The target was the response regulator containing a CheY-like receiver domain and an HTH DNA-binding domain from Mycolicibacterium chubuense.

Target sequence: MVVDDHPIVHLGVERLVEGATGVQMCRGARTATDGVAAATAECPDVVLLDLHLPDMALPDAAAALRGACPGVKLVLFTGDSKRSVGQIAGLVGVDAVVHKDNACAVLITAITEVAAGRRYCDPVISSGDPLALSRREYQVLERLAMGESNSEIAQQLRLAPNTVKSYVQSLLAHLDARNRLDAVVKAQQAGML

Starting antibody Fv, numbered sequentially along each chain: VH: QVQLQQPGAELVRPGASVKLSCKASGYTFTKYYMNWFKQRPDQGLEWIGRIFVGIDATHYNQKFKDKAILTVDRSSSTAYMQLSSLTSEDSAVYYCTRHLFMSGSLGGLAYWGQGTSVTVSS VL: DVVMTQTPLSLPVSLGDQASISCRSSQTLLQGDGLTLLHWYLQKPGQSPKLLIYKVSNRYSGVPDRFSGSGSGTDFTLKISRVEAEDLGVYFCSQSFNLPYTFGGGTKLEIK

The predicted pose of the binder on its target:
Amino acid sequence: MVVDDHPIVHLGVERLVEGATGVQMCRGARTATDGVAAATAECPDVVLLDLHLPDMALPDAAAALRGACPGVKLVLFTGDSKRSVGQIAGLVGVDAVVHKDNACAVLITAITEVAAGRRYCDPVISSGDPLALSRREYQVLERLAMGESNSEIAQQLRLAPNTVKSYVQSLLAHLDARNRLDAVVKAQQAGML
Amino acid sequence: QVQLQQPGAELVRPGASVKLSCKASGYTFTKYYMNWFKQRPDQGLEWIGRIFVGIDATHYNQKFKDKAILTVDRSSSTAYMQLSSLTSEDSAVYYCTRHLFMSGSLGGLAYWGQGTSVTVSS
Amino acid sequence: DVVMTQTPLSLPVSLGDQASISCRSSQTLLQGDGLTLLHWYLQKPGQSPKLLIYKVSNRYSGVPDRFSGSGSGTDFTLKISRVEAEDLGVYFCSQSFNLPYTFGGGTKLEIK
Repeated sequence: MVVDDHPIVHLGVERLVEGATGVQMCRGARTATDGVAAATAECPDVVLLDLHLPDMALPDAAAALRGACPGVKLVLFTGDSKRSVGQIAGLVGVDAVVHKDNACAVLITAITEVAAGRRYCDPVISSGDPLALSRREYQVLERLAMGESNSEIAQQLRLAPNTVKSYVQSLLAHLDARNRLDAVVKAQQAGML
Repeated sequence: QVQLQQPGAELVRPGASVKLSCKASGYTFTKYYMNWFKQRPDQGLEWIGRIFVGIDATHYNQKFKDKAILTVDRSSSTAYMQLSSLTSEDSAVYYCTRHLFMSGSLGGLAYWGQGTSVTVSS
Repeated sequence: DVVMTQTPLSLPVSLGDQASISCRSSQTLLQGDGLTLLHWYLQKPGQSPKLLIYKVSNRYSGVPDRFSGSGSGTDFTLKISRVEAEDLGVYFCSQSFNLPYTFGGGTKLEIK
């Protein structure tokens, strides 16, 4: 099942699936809400989820689909070139990640791998790349989003103040952010908050 | 400062409807869900539903789908819940609440209104 | 619906005691890499609930470090290392893994 607000994505996937053996396209949806309703009515094996859904953040859409269809496999299907796509995919625990520009090469492989119970990451996104936030960096990011000062973060995470300062600087560099507020905004745009 | 302001009490007759308000301030109203909860003294907290404020996308607990309607007024940053066909079972405290983050799956419910006590009596 | 079961229902303590509250979910709450969608709240008499702990072990802003959360899978624990008078009230666990969001029945922390 395809969940994407753009009709051209549904048509593109339909064409790729028509050329493949053992894969059938079922009814798509243009919102997460409609995708959940469709999955409730008839549970698909695999859902292709866009990162930027109009009615739900990706983590919420994933949770709702798994609630409606407990065995479902989730593929993050994105045109987003942002370096943090691997981070959100890991946080949500999607079964595969595929970039839309590389779909002709890898989409059918990704679908068959996840249906078999394996994971798949599109090589153009494949990113154990140093751009993923560490667990500590992500915890500090959450504290920044709560509006905490460096001293408050140090107290809450039981870190030295200079260590918190270093994590904040690393976050700014990773997110290409001008300041703490900009880091929170960029993380929100990436679906990480 | 994130704040959710609710009226303290509503007294209503059986069979009537009531529209509960929740005025939000201190954040971008359209970027977050607004959730609603029912609490009776002896029955704990029940999730009624949520609305994604930016596009009025709603999700209801099946138990409340014929009881509650969630709406928003973006110009006043106010969320509403209309309860219909009131009975004594609807006498409860009703809370509006927002998640810690934009996604409900990344954090808990951090911001709560003070609650509106609804009393349904003859 | 995910059923959240808390024990005990009532926990009488003396001030300064350690308190431990258990929560069990009817299914795993793990989503992805380290996202276990279990949260703890305190409701004091006459007040709305207050977030204490999100995602098992993360203290919400301003929550004292005497509160700690732990657990995995379906079994979770909230601990208070030294109970103070301000800690008295009803504690709830909740899940945000599936809709509808569900809460445990509560644990009343009260003086002996």

Nothing was measured experimentally; all structures and effects on binding were computed.

## Variant 1

Heavy-chain Met102Tyr replaced a CDR-H3 residue that lay against Gln188 in a target helix. For this binder, the substitution was predicted to hinder binding severely. No reliable complex emerged, possibly because a rigid ring could not fit where flexible methionine had.

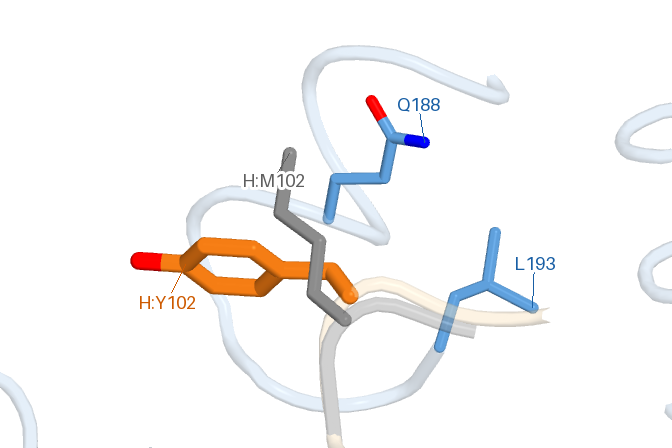
Heavy-chain Met102Tyr near target Gln188 and Leu193, with the old side chain gray, the new one orange and target residues blue. Dashes in these pictures mark polar contacts in a single prediction; the description keeps to bonds found in a majority of the models.

## Variant 2

Light-chain Asp33Asn neutralized a CDR-L1 residue that touched target Gly90 and shared a backbone hydrogen bond with it. The predicted outcome was a large loss of affinity. Asn33 instead hydrogen-bonded to the backbone of target Leu91 and touched Val92, while light-chain Leu35 lost target Leu91 and heavy-chain Ile55 lost target Asp55. The amide, a donor unlike aspartate, may have drawn the loop into a poorer position.

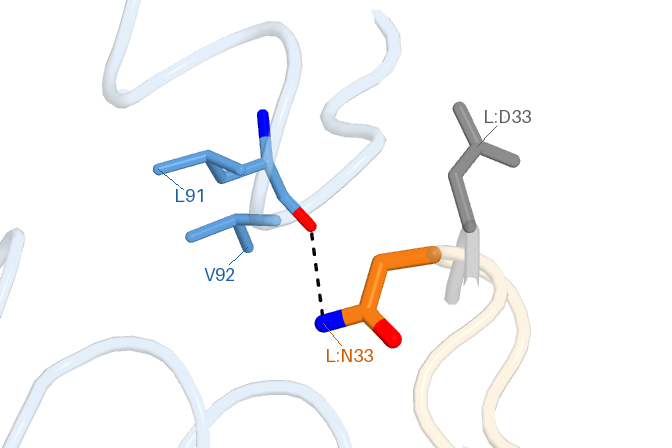
Light-chain Asp33Asn near target Leu91 and Val92, with the old binder superposed on the new pose.

## Variant 3

Heavy-chain Met102Tyr/Gly104Lys/Leu106Pro altered CDR-H3, where Met102 touched target Gln188, the Gly104 backbone hydrogen-bonded to Asp60, and Leu106 met Pro59, Met192 and Leu193. Bearing these substitutions, the binder was predicted to bind far less strongly. Its placement was uncertain. Met102Tyr alone had been comparably damaging, so the other substitutions could not be judged.

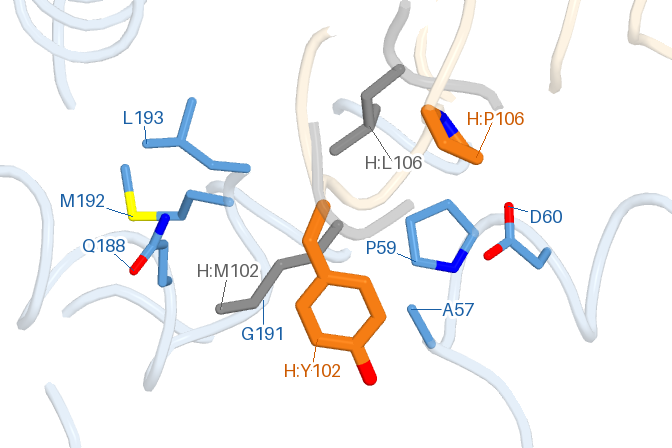
Heavy-chain Met102Tyr/Leu106Pro superposed on the earlier pose, near target Pro59, Gln188, Met192 and Leu193.

## Variant 4

Heavy-chain Tyr33Arg/Leu100Pro was combined with light-chain Asp33Arg. Tyr33 in CDR-H1 had touched and hydrogen-bonded to target Asp60, Leu100 in CDR-H3 had met Met146, and Asp33 had engaged Gly90. The combination was predicted to hinder binding greatly, and gave no dependable pose. Proline may have distorted CDR-H3, or the arginines may have fitted poorly, but their effects were inseparable.

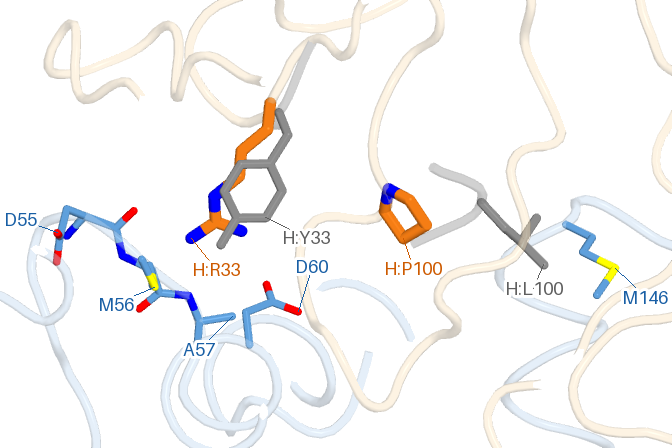
Heavy-chain Tyr33Arg/Leu100Pro superposed on the earlier pose, near target Asp60 and Met146.

## Variant 5

Heavy-chain Arg50Ala shortened a CDR-H2 residue that only grazed target Met56 and Asp60. The computed result was a large drop in affinity, with no settled binding mode. Such faint contacts did not explain it; the arginine may have supported neighbouring loops or offered favorable charge near Asp60.

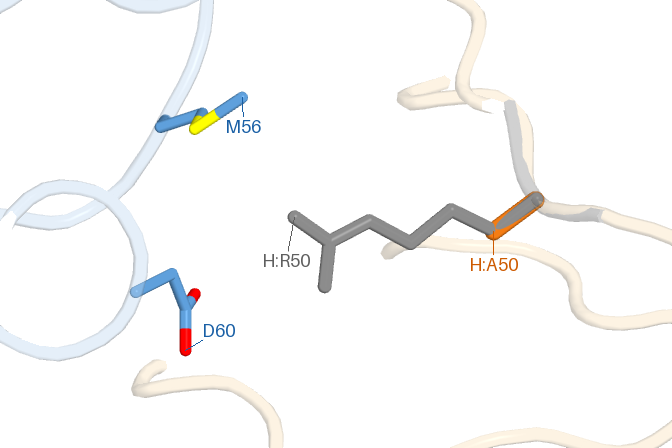
Heavy-chain Arg50Ala superposed on the earlier pose, near target Met56 and Asp60.

## Variant 6

Heavy-chain Tyr33Gln/Thr58Ile/Phe101Leu changed the tyrosine at target Asp60, a CDR-H2 threonine that brushed target Thr33, and a CDR-H3 ring lying against Glu142, Ala145 and Leu193. With these substitutions, the binder was expected to bind much less strongly. It could not be placed reliably. Reduced packing at position 101 was one possible cause, although no substitution was isolated.

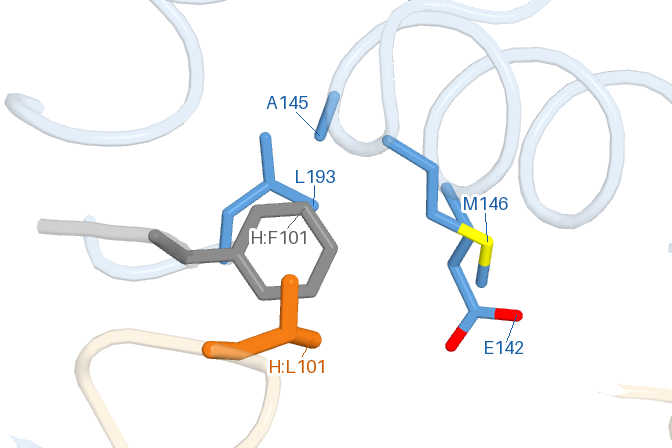
Heavy-chain Phe101Leu near target Glu142, Ala145, Met146 and Leu193.

## Variant 7

Light-chain Arg59Phe replaced a CDR-L2 arginine that hydrogen-bonded to the side chain and backbone of target Gln156 and, through its own backbone, to Arg143. It also sat near the like charge of target Arg158. The substitution was predicted to hinder binding, and the starting design remained the current lead.

Phe59 kept only the Arg143 bond, and light-chain Val63 also lost its backbone bond to Gln156. These polar contacts apparently outweighed any relief of charge repulsion.

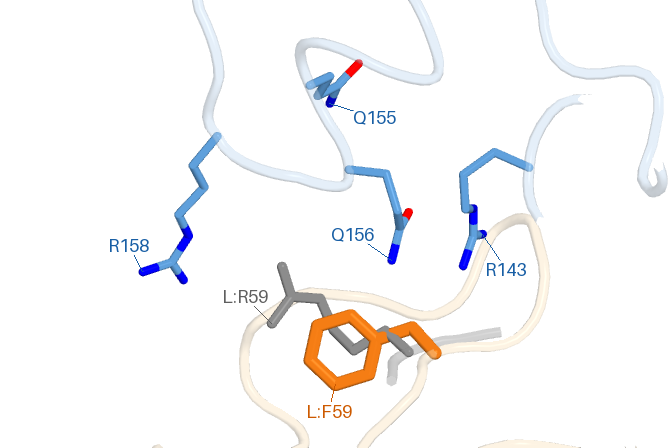
Light-chain Arg59Phe near target Arg143, Gln156 and Arg158.

## Variant 8

Heavy-chain Tyr33Ala removed the CDR-H1 ring that contacted and hydrogen-bonded to target Asp60. The predicted outcome was a gain of affinity, and this variant became the current lead.

Ala33 made no lasting target contact, but heavy-chain Arg50 now formed a salt bridge with Asp60 and a hydrogen bond to its backbone. Heavy-chain Phe52 traded contact with target Asp55 for Met56, Phe101 lost Ala145, and Ser103 lost its bond to Asp60. Removing the ring probably let the neighbouring residues settle more favorably around Asp60.

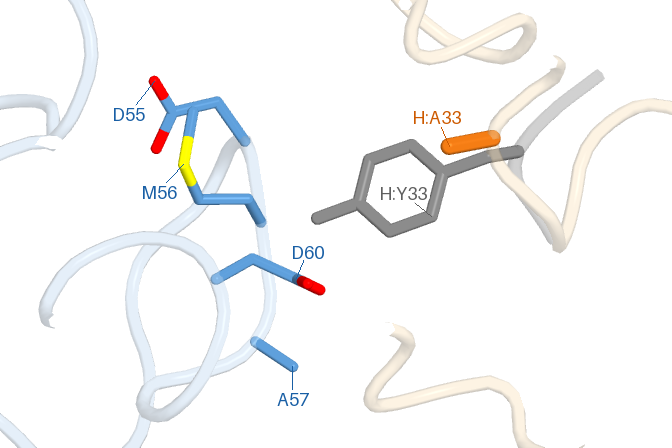
Heavy-chain Tyr33Ala near target Asp55, Met56, Ala57 and Asp60.

## Variant 9

Heavy-chain Arg50Asn/Leu100Tyr/Phe101Asn replaced the arginine paired with target Asp60, the leucine against Met146, and the phenylalanine against Glu142 and Leu193. Carrying these substitutions, the binder was predicted to bind far less strongly than the current lead. No credible complex formed. Losing a salt bridge and nonpolar packing together was a plausible cause, but individual contributions were unresolved.

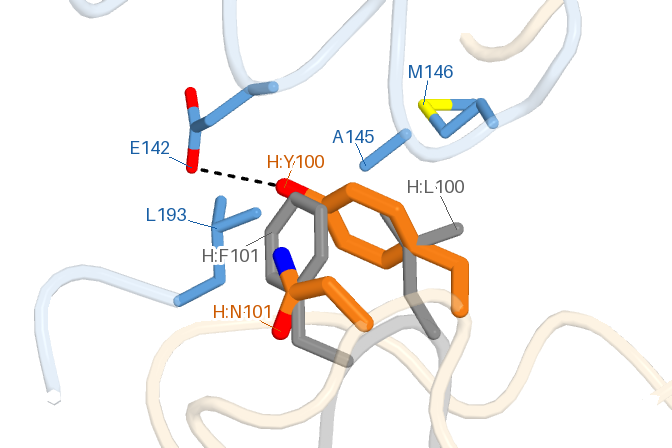
Heavy-chain Leu100Tyr/Phe101Asn near target Glu142, Ala145, Met146 and Leu193.

## Variant 10

Heavy-chain Phe52Tyr/Ser105Ile was combined with light-chain Phe97Leu. Phe52 in CDR-H2 had touched target Met56 and Asp60. Ser105 in CDR-H3 had touched Pro59 and hydrogen-bonded to Asp60 through both side chain and backbone, while Phe97 in CDR-L3 had rested on Arg66. For this binder, the combination was predicted to help binding, and it became the current lead, retaining heavy-chain Ala33.

Tyr52 contacted target Asp55 and Met56, Ile105 lay against Pro59 and Asp60 while keeping the backbone bond, and Leu97 only skimmed Ala63. Heavy-chain Ile55 gained target Thr31 and Pro54, and Phe101 regained Ala145. Heavy-chain His59 lost Met56, and Arg50 lost its salt bridge and hydrogen bond to Asp60. Broader packing apparently outweighed the lost polar contacts, though no single substitution could be credited.

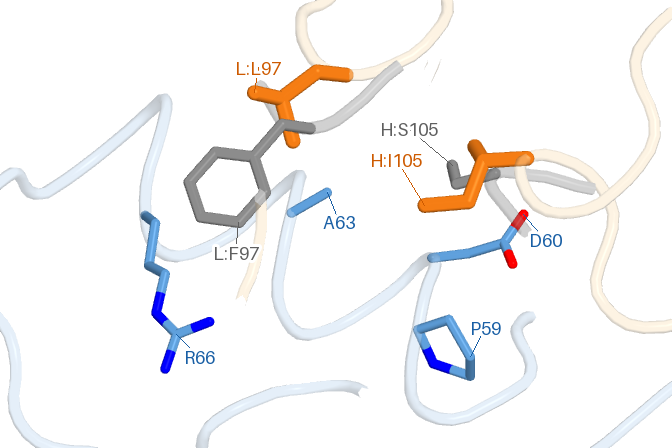
Heavy-chain Ser105Ile and light-chain Phe97Leu near target Pro59, Asp60, Ala63 and Arg66.

## Variant 11

Light-chain Asp33Asn was introduced into the current lead, where the aspartate rested on target Gly90. The prediction was a large loss of affinity. As in variant 2, Asn33 bonded to the Leu91 backbone and touched Val92, and light-chain Leu35 lost target Leu91; light-chain Gln31 also lost Val92. The recurrence suggested that the new hydrogen bond came at the expense of neighbouring packing.

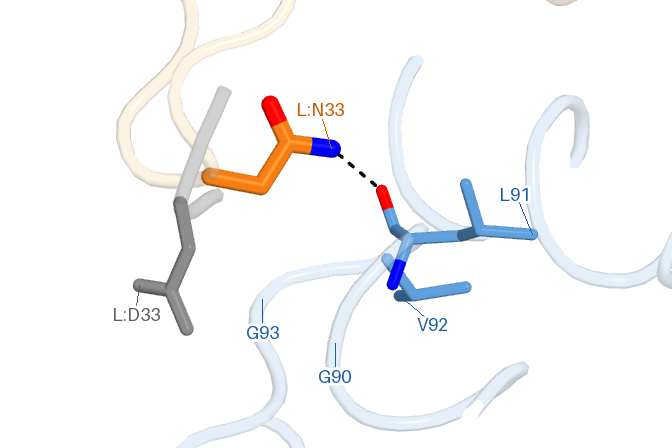
Light-chain Asp33Asn near target Gly90, Leu91, Val92 and Gly93.

## Variant 12

Heavy-chain Ile55Ala/Leu106Met was combined with light-chain Tyr54Gly. Ile55 in CDR-H2 had met target Thr31, Pro54 and Asp55, and Leu106 had met Pro59 and Met192. Tyr54, a framework residue, had touched Glu142 and Met146 and hydrogen-bonded to Glu142. So modified, the binder was predicted to bind much less strongly. Its pose was indeterminate, perhaps because two separate patches lost side-chain bulk at once.

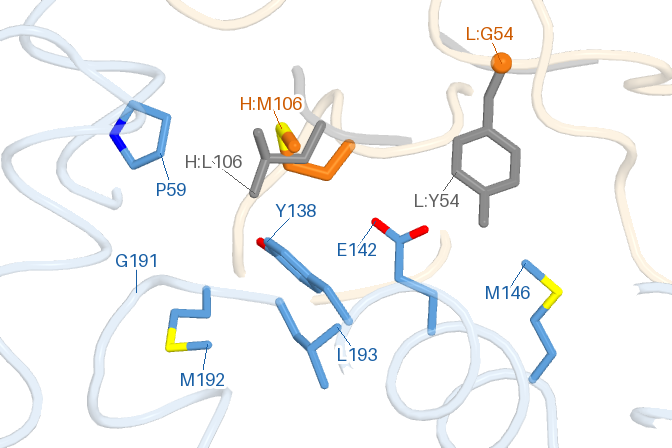
Heavy-chain Leu106Met and light-chain Tyr54Gly superposed on the earlier pose, near target Pro59, Glu142, Met146 and Met192.

## Variant 13

Heavy-chain Ile55Phe enlarged the residue lying against target loop residues Thr31, Pro54 and Asp55. The substitution was predicted to hinder binding severely.

Phe55 kept Pro54 and Asp55 but lost Thr31, and light-chain Gln31 lost target Val92. Heavy-chain Tyr52 gained a hydrogen bond to target Asp60, heavy-chain Leu106 reached Leu193, and light-chain Asp33 formed a salt bridge with Arg119. The ring may have shifted the binder, but these contacts did not account for the size of the loss.

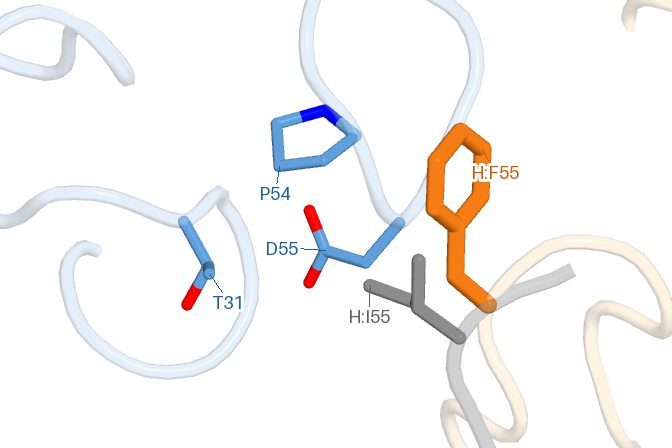
Heavy-chain Ile55Phe near target Thr31, Pro54 and Asp55.

## Variant 14

Heavy-chain Phe101Trp/Met102Ile was combined with light-chain Arg59Glu. Phe101 had contacted target Glu142, Ala145 and Leu193, Met102 had met Gln188, and Arg59 had hydrogen-bonded to Arg143 and Gln156. The modelled outcome was a steep fall in affinity, without a trustworthy pose. Crowding in CDR-H3 or loss of the bonds to Gln156 could have contributed, and any attraction between glutamate and target Arg158 evidently did not compensate.

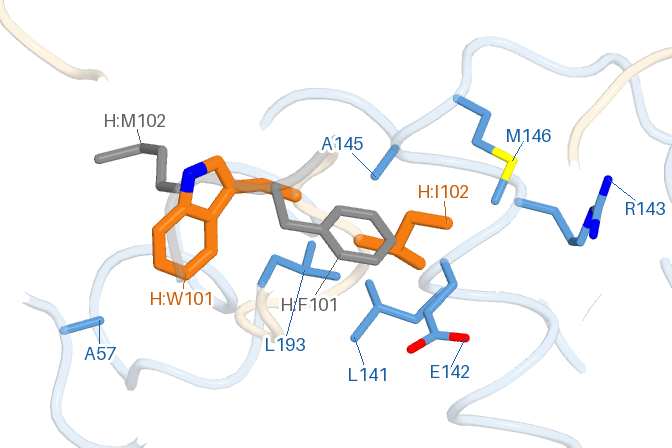
Heavy-chain Phe101Trp/Met102Ile superposed on the earlier pose, near target Glu142, Ala145, Met146 and Leu193.

## Variant 15

Light-chain Gln31Leu replaced a CDR-L1 glutamine that hydrogen-bonded to the backbone of target Pro59 and touched Val92. Bearing this substitution, the binder was predicted to bind with essentially unchanged strength, and the current lead was kept. Leu31 made only glancing contact with target Pro59, Ala63, Leu91 and Val92. The hydrogen bond was seemingly dispensable, or offset by placing leucine in nonpolar surroundings.

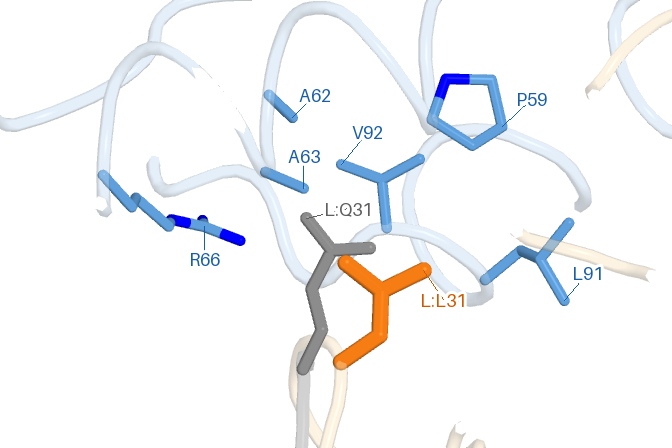
Light-chain Gln31Leu near target Pro59, Ala63, Leu91 and Val92.

## Variant 16

Heavy-chain Tyr52Phe/Met102Pro was combined with light-chain Gln31Ala. Tyr52 had touched target Asp55 and Met56, Met102 had touched Gln188, and Gln31 had engaged Pro59 and Val92. The combination was predicted to hinder binding greatly.

Phe52 kept only Met56, Pro102 still touched Gln188, and Ala31 had no persistent contact. Heavy-chain Leu106 gained target Leu193, but heavy-chain Ile55 lost Thr31 and light-chain Asp65 lost a salt bridge to Arg158. Thinner packing or proline strain in CDR-H3 may have been responsible; the substitutions were not separated.

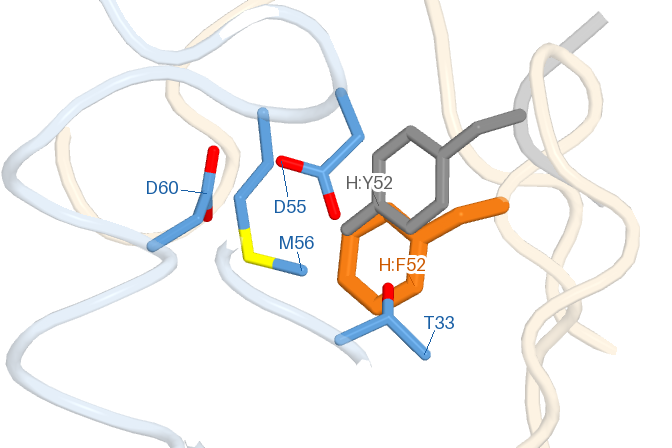
Heavy-chain Tyr52Phe near target Thr33, Asp55, Met56 and Asp60.

## Final design and target preferences

Variant 10 was the best design overall, carrying heavy-chain Tyr33Ala/Phe52Tyr/Ser105Ile and light-chain Phe97Leu. It had a confidently modelled interface and was predicted to bind far more strongly than the starting design.

Final sequence: VH: QVQLQQPGAELVRPGASVKLSCKASGYTFTKYAMNWFKQRPDQGLEWIGRIYVGIDATHYNQKFKDKAILTVDRSSSTAYMQLSSLTSEDSAVYYCTRHLFMSGILGGLAYWGQGTSVTVSS VL: DVVMTQTPLSLPVSLGDQASISCRSSQTLLQGDGLTLLHWYLQKPGQSPKLLIYKVSNRYSGVPDRFSGSGSGTDFTLKISRVEAEDLGVYFCSQSLNLPYTFGGGTKLEIK

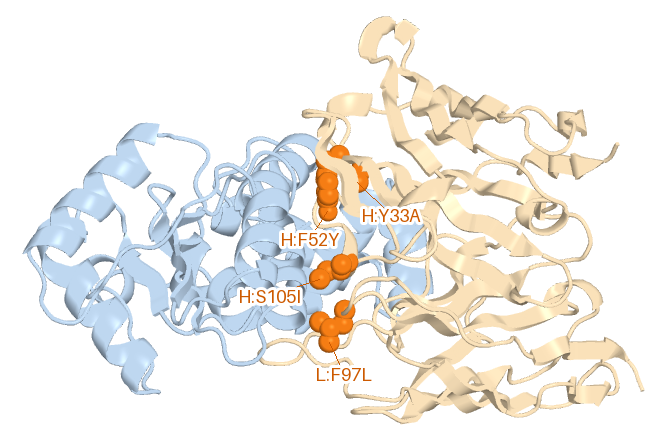
The final complex, with the target pale blue, the binder pale orange and side chains differing from the start shown as orange spheres.

The predictions favored a largely nonpolar CDR-H3 spanning two target surfaces. Heavy-chain Ile105 and Leu106 covered target Pro59, with Leu106 also reaching Met192, while the Gly104 and Ile105 backbones bonded to Asp60. Heavy-chain Leu100, Phe101 and Met102 met target Glu142, Ala145, Met146, Gln188 and Leu193, and Ser103 bonded to the Gly191 and Leu193 backbones. Nearby, the predictions favored small alanine over tyrosine at heavy-chain 33, retention of Arg50, and branched isoleucine at 55 against target Thr31, Pro54 and Asp55. Heavy-chain Tyr52 and Ile105 and light-chain Leu97 were supported only as a set.

The light chain supplied polar anchors: Tyr54 and Lys55 at target Glu142, Arg59 at Gln156, Ser61 at Glu148, and Asp65 at Arg158. Aspartate was preferred at light-chain 33, with Leu35 against target Leu91, whereas light-chain 31 accepted glutamine or leucine. The predictions disfavored tyrosine at heavy-chain 102, phenylalanine at heavy-chain 55 or light-chain 59, alanine at heavy-chain 50, and asparagine at light-chain 33. Every variant placing proline in CDR-H3 or replacing heavy-chain Phe101 also fared poorly, although always alongside other substitutions.